Biochemist: The target is a STAS domain-containing protein from Micrococcales: MRHDQSPGTPPEGEGSVVLFLTSSRARLVLSGEIDVTLRGEIGEAMDEALEASLPIEIDTRGVTFMDSSGVSMLARLSARAPDRLQLIDPPEQVRFLLDLTRIGQLVDIVEADPGFPFDPDPDPGVPAGGVDRAAD

The starting binder is this nanobody, with residues numbered sequentially along the chain: EVQLVESGGGVVQPGGSLRLSCAASGFPFFLSIMSWVRQAPGKGPEWVSSIDGLSGRTLYADSVKGRFTISRDNSKNTLYLQMNSLRPEDTALYYCAKENLWDGGYDYSSQGTLVTVSS

Structural biologist: The structures and outcomes we discuss are a model's predictions, plausible but untested by experiment.

Biochemist: What happens with threonine in place of the binder's Asp52?

Structural biologist: The variant ranks far lower. Asp52 hydrogen-bonds to the backbone of target Ser68 and Ser69, despite the like charge of Asp67 nearby. Threonine leaves no reliable docking prediction, which suggests those bonds outweigh the repulsion.

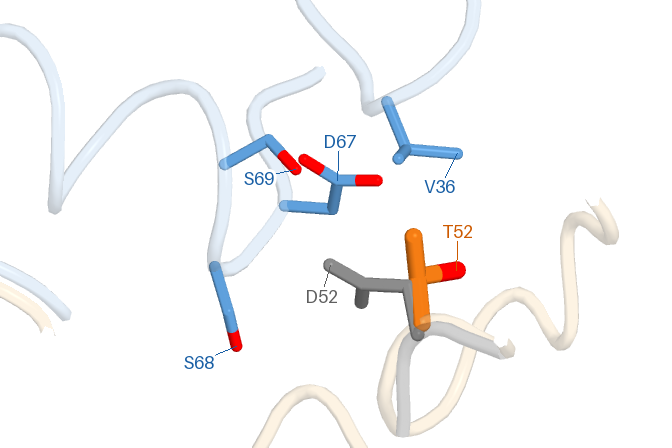
Threonine in place of Asp52 near target Asp67, Ser68 and Ser69, with the old side chain gray, the new one orange and target residues blue. In every panel, a dashed line is a polar contact in that particular model; the text follows the consensus of the predictions, so the two can differ.

Biochemist: And lysine in place of the binder's Leu31?

Structural biologist: That is predicted to destabilize the complex severely. Leu31 rests against target Leu100, and its backbone hydrogen-bonds to target Ser68. The lysine variant cannot be placed with confidence, perhaps because a charge suits that hydrophobic spot poorly.

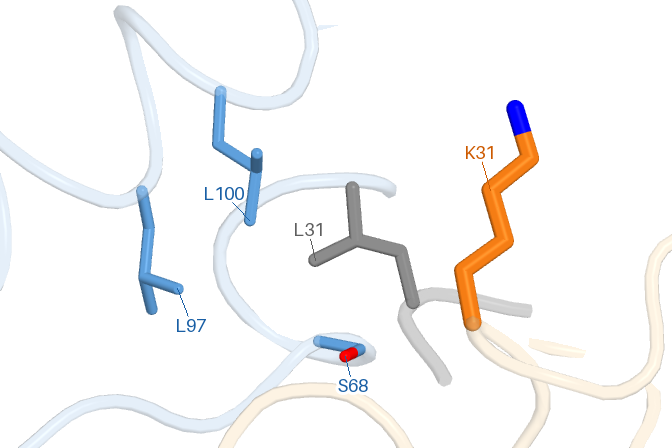
Lysine in place of Leu31, beside target Ser68, Leu97 and Leu100.

Biochemist: What about threonine in place of the binder's Asp103?

Structural biologist: It ranks higher and becomes the template, the design that further edits build on. Both residues only graze target Arg76, so the contacts don't explain the gain.

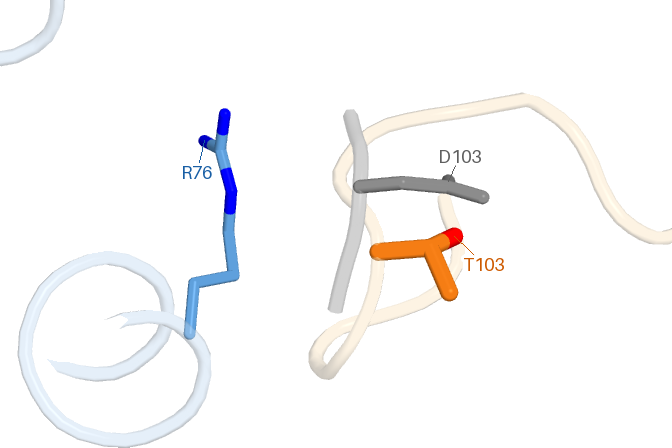
Threonine in place of Asp103, with target Arg76.

Biochemist: On that template, what does aspartate in place of Ile33 do?

Structural biologist: It ranks much lower. Ile33 lies against target Ser68 and Ser69, and with aspartate the binding geometry is uncertain. Burying another carboxylate near target Asp67 is probably costly.

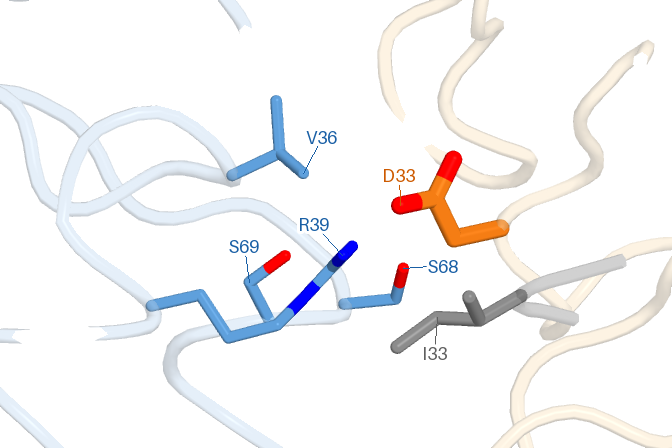
Aspartate in place of Ile33, near target Val36, Arg39, Ser68 and Ser69.

Biochemist: How does serine in place of the binder's Asp52 fare?

Structural biologist: Strong destabilization is predicted, and no dependable arrangement emerges. A short hydroxyl presumably cannot replace a carboxylate that accepts hydrogen bonds from the backbone of both Ser68 and Ser69, at the start of a target helix.

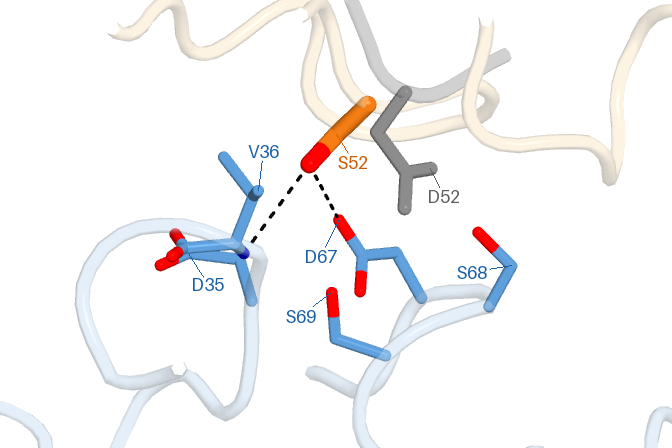
Serine in place of Asp52, among target Val36, Asp67, Ser68 and Ser69.

Biochemist: Suppose the binder has glycine in place of Ser50 and phenylalanine in place of Ser55.

Structural biologist: The pair ranks far below the template. Glycine loses a faint contact with target Arg39. Phenylalanine still meets target Phe65 and Asp67 but gives up serine's hydrogen bond to Asp67. Binder Arg57 gains contact with Phe65, while binder Asp52 loses its bond to the target's Ser69 backbone and binder Leu54 leaves Asp67. That loosened network may be the cause, though neither edit can be singled out.

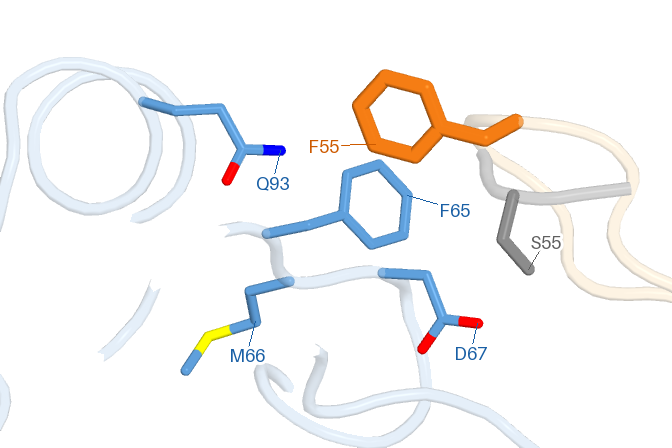
Phenylalanine in place of Ser55, by target Phe65 and Asp67.

Biochemist: What of aspartate in place of Ser55 with valine in place of Leu101 in the binder?

Structural biologist: Together they are predicted to destabilize the complex greatly. Ser55 hydrogen-bonds to target Asp67, and Leu101 nestles against target Val71, Ser72 and Thr101. The variant's own contacts are too uncertain to read. Repulsion from Asp67, valine's shorter reach or both could be responsible.

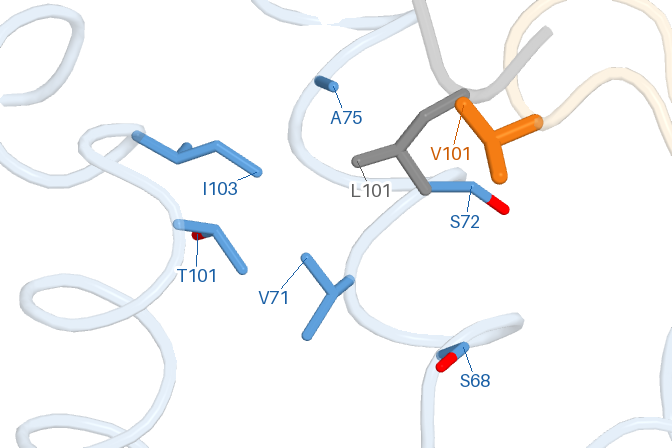
Valine in place of Leu101, near target Val71, Ser72 and Thr101.

Biochemist: And threonine in place of the binder's Ser55, on its own?

Structural biologist: It ranks far lower. Threonine touches target Phe65, Asp67 and now Leu97, but the hydrogen bond to Asp67 is gone and the binder docks differently. Branching close to the backbone may fit badly here.

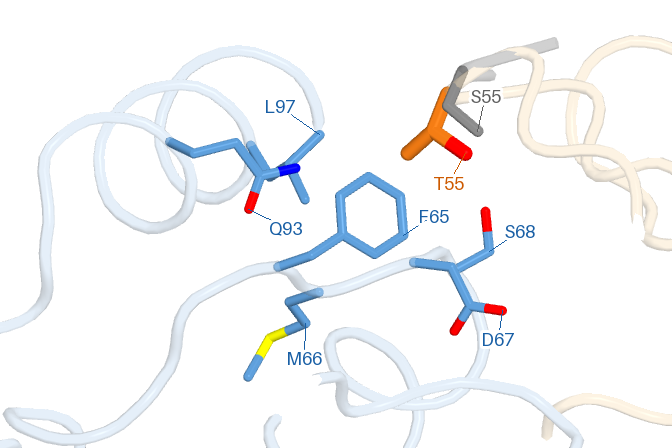
Threonine in place of Ser55, with target Phe65, Asp67 and Leu97.

Biochemist: How about a binder with arginine in place of Leu31 and asparagine in place of Asp52?

Structural biologist: This ranks much lower too, without a trustworthy docked structure. Arginine brings charge to the position facing target Leu100, and asparagine removes the charge beside the target's Ser68 and Ser69 backbone. Either might suffice, given the single edits at these positions.

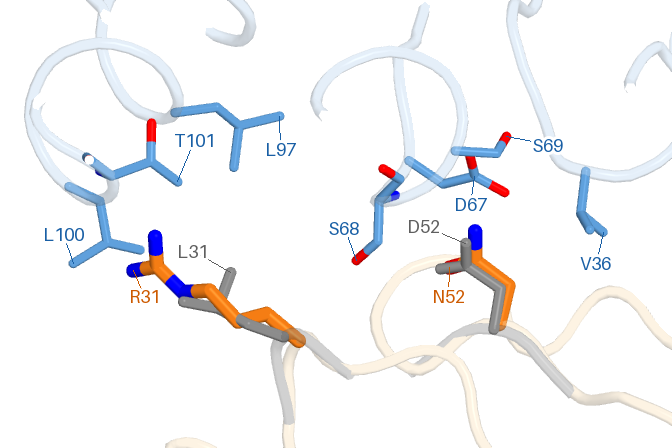
Arginine in place of Leu31 and asparagine in place of Asp52, near target Ser68, Ser69 and Leu100.

Biochemist: What does serine in place of the binder's Thr58 do?

Structural biologist: It is predicted to stabilize the complex, and it joins Thr103 in the template. Threonine has no consistent target contact, and serine merely brushes target His3, Asp4 and Val36, too little to account for the improvement.

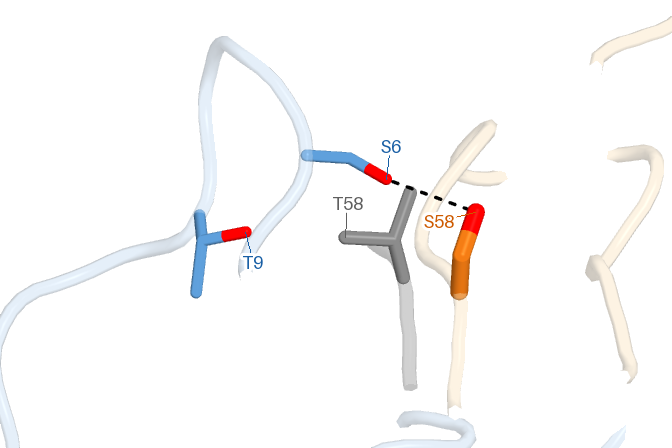
Serine in place of Thr58, with target Ser6 and Thr9.

Biochemist: Take asparagine in place of Arg57 and threonine in place of Leu59 in that template.

Structural biologist: The variant ranks lower. Arginine's salt bridges to target Glu33 and Asp35 give way to a hydrogen bond with Asp35. Leucine contacts target His3, Val36 and Arg39, whereas threonine meets Val36 and Thr37, and the binder shifts. Lost charge pairing and a smaller hydrophobic surface may both contribute.

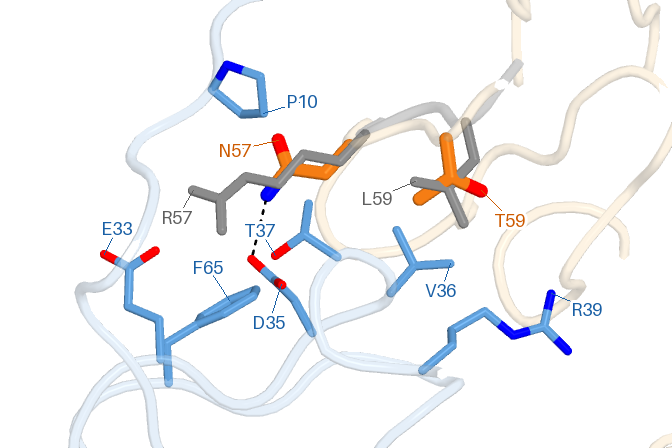
Asparagine in place of Arg57 and threonine in place of Leu59, by target Glu33, Asp35 and Val36.

Biochemist: What if the binder carries arginine in place of Glu99 and valine in place of Gly104?

Structural biologist: The prediction is a large destabilization. Glu99 forms a salt bridge with target Arg39, while Gly104 only skims target Arg76. The variant has no clear docking position. Charge reversal opposite Arg39 is a plausible cause, but valine could also strain the binder's loop.

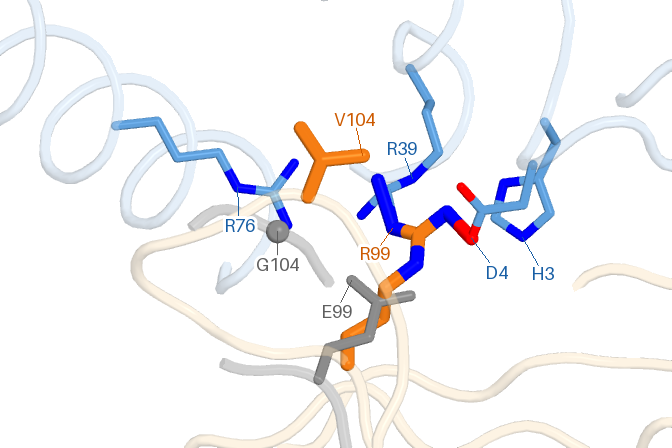
Arginine in place of Glu99 and valine in place of Gly104, with target Arg39 and Arg76.

Biochemist: And histidine in place of the binder's Asp52?

Structural biologist: It ranks far lower, with its placement unresolved. Aspartate tucks among target Val36, Asp67 and Ser68, where a bulkier, mostly neutral ring probably cannot reproduce its bonds to the backbone.

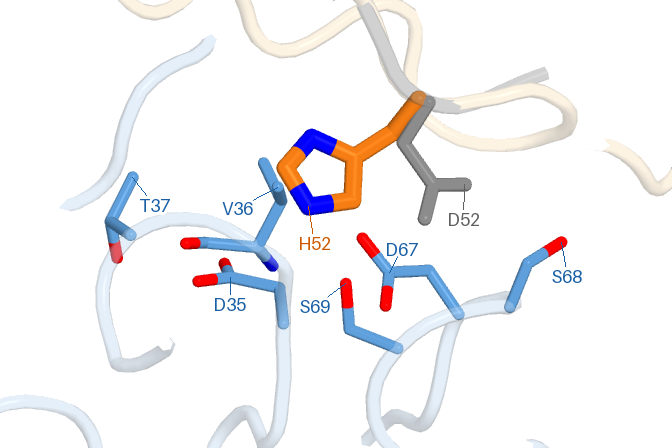
Histidine in place of Asp52, among target Val36, Asp67, Ser68 and Ser69.

Biochemist: What comes of lysine in place of Leu59 plus tryptophan in place of Asn100 in the binder?

Structural biologist: They are predicted to destabilize the complex sharply. Leu59 leans on target His3, Val36 and Arg39, and Asn100 hardly reaches target Ser72. No reliable structure shows the new contacts, but lysine may repel Arg39, or tryptophan may crowd the interface.

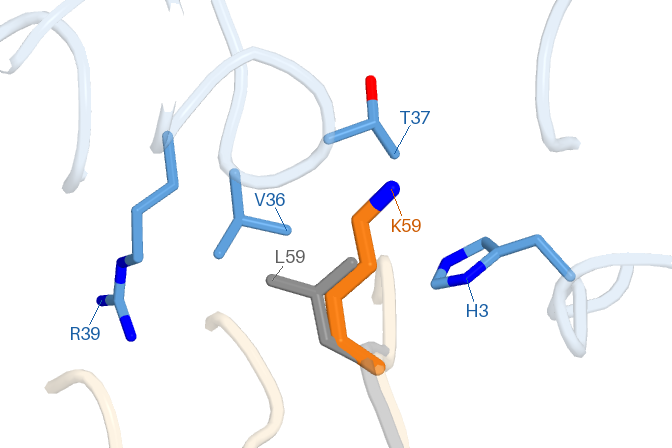
Lysine in place of Leu59, near target His3, Val36 and Arg39.

Biochemist: How does the binder do with glutamine in place of Arg57 and threonine in place of Leu101?

Structural biologist: It ranks much lower, and how it would sit is unclear. Glutamine cannot keep the salt bridges to target Glu33 and Asp35, and threonine offers less hydrophobic surface toward target Val71. Their effects can't be separated.

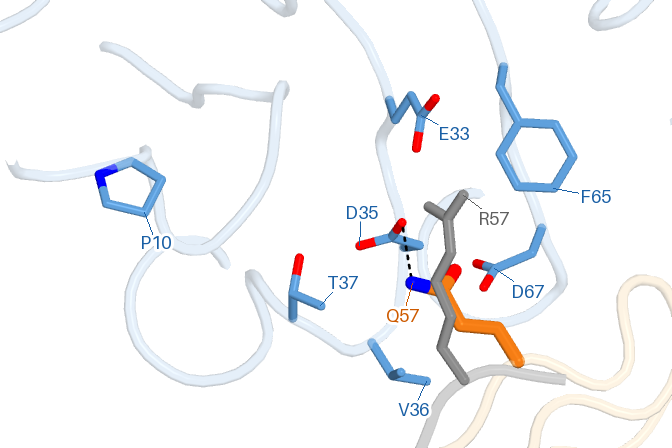
Glutamine in place of Arg57, beside target Glu33 and Asp35.

Biochemist: And with histidine in place of Ser55 and isoleucine in place of Leu101?

Structural biologist: This variant ranks higher, and both edits enter the template. His55 lies against target Phe65 and has a backbone hydrogen bond with Asp67. Ile101 keeps the backbone bond to target Ser72, trading target Val71 and Thr101 for Ala75. Elsewhere, binder Ser50 gains a hydrogen bond to target Arg39, and binder Asp52 gains one to the target's Val36 backbone, though binder Leu54 leaves target Ser68. The interface may settle better as a whole, but neither edit earns the credit alone.

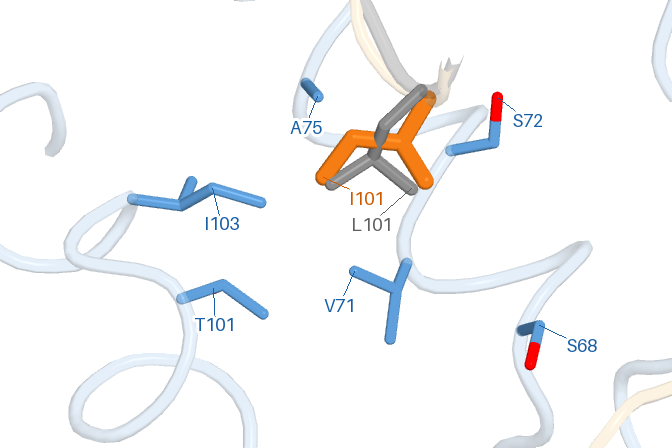
Isoleucine in place of Leu101, near target Val71, Ser72 and Ala75.

Biochemist: What about asparagine in place of Ser58 and leucine in place of Trp102 in this template?

Structural biologist: A large destabilization is predicted. Either residue at 58 only grazes target Val36 and Thr37. Trp102 spans target Ala75, Ile103 and Leu106, while leucine reaches just Ala75. Binder Ile101 also loses Ala75, and binder Arg57 loses its bond to the target's Glu12 backbone. New contacts from binder Leu31 and Leu54 apparently don't compensate. The missing ring seems the likelier cause, though it isn't isolated.

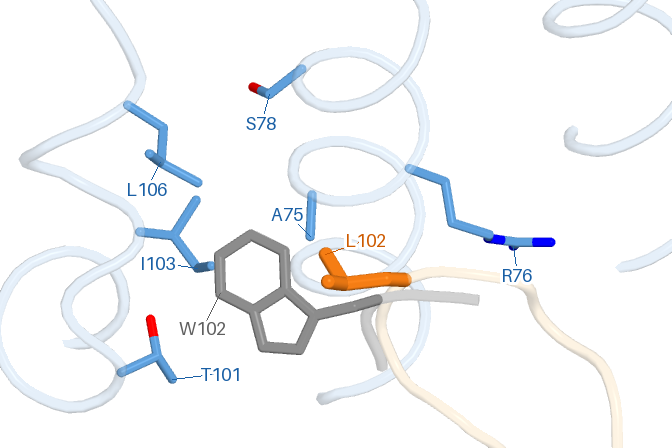
Leucine in place of Trp102, with target Ala75, Ile103 and Leu106.

Biochemist: What does lysine in place of the binder's Arg57 do?

Structural biologist: It ranks about level, so the template keeps arginine. Lysine retains the salt bridge to target Asp35 and adds one to Glu33, but drops the target's Glu12 backbone and Thr37, and some contacts elsewhere are lost. Positive charge seems to matter more than which residue supplies it.

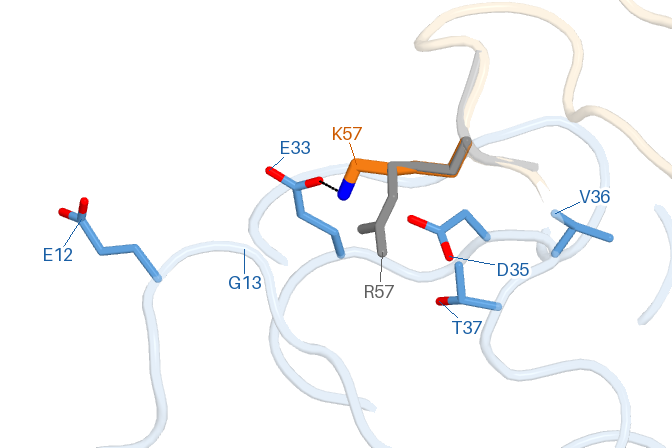
Lysine in place of Arg57, near target Glu12, Glu33 and Asp35.

Biochemist: Which design ranks highest overall?

Structural biologist: The one with histidine in place of Ser55, serine in place of Thr58, isoleucine in place of Leu101 and threonine in place of Asp103. It ranks far higher than the start, and its interface is predicted with confidence: EVQLVESGGGVVQPGGSLRLSCAASGFPFFLSIMSWVRQAPGKGPEWVSSIDGLHGRSLYADSVKGRFTISRDNSKNTLYLQMNSLRPEDTALYYCAKENIWTGGYDYSSQGTLVTVSS

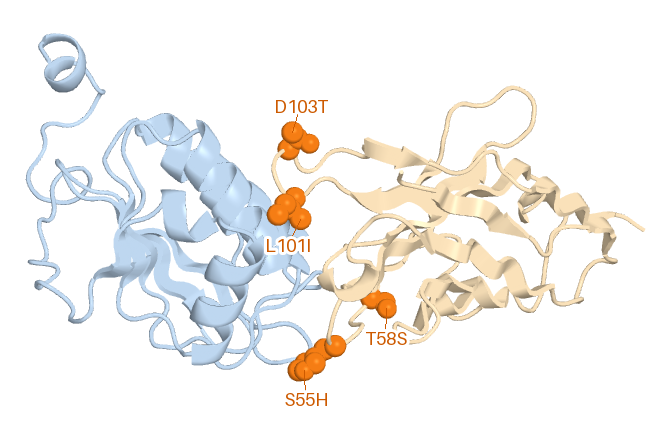
The whole final complex, with the target pale blue, the binder pale orange and side chains that differ from the start as orange spheres.

Biochemist: So what does this target want from a binder?

Structural biologist: The predictions most clearly favor aspartate at binder position 52, bonding to the backbone of target Val36, Ser68 and Ser69. Around it they favor hydrophobic binder residues: Leu31 against target Leu100, and Ile33 against target Ser68 and Ser69. Paired edits suggest, less firmly, leucine at 59 by target Val36, isoleucine or leucine at 101 by target Ser72, and tryptophan at 102 across target Ala75, Ile103 and Leu106.

They also point to complementary charges, with arginine or lysine at 57 facing target Asp35 and probably glutamate at 99 facing target Arg39. Binder His55 is favored alongside Ile101, and Ser58 and Thr103 help for reasons the contacts leave open. In the binder, the predictions argue against replacing Asp52, putting charge at 31 or 33, using threonine at 55 and, more tentatively, shrinking the side chains at 101 and 102.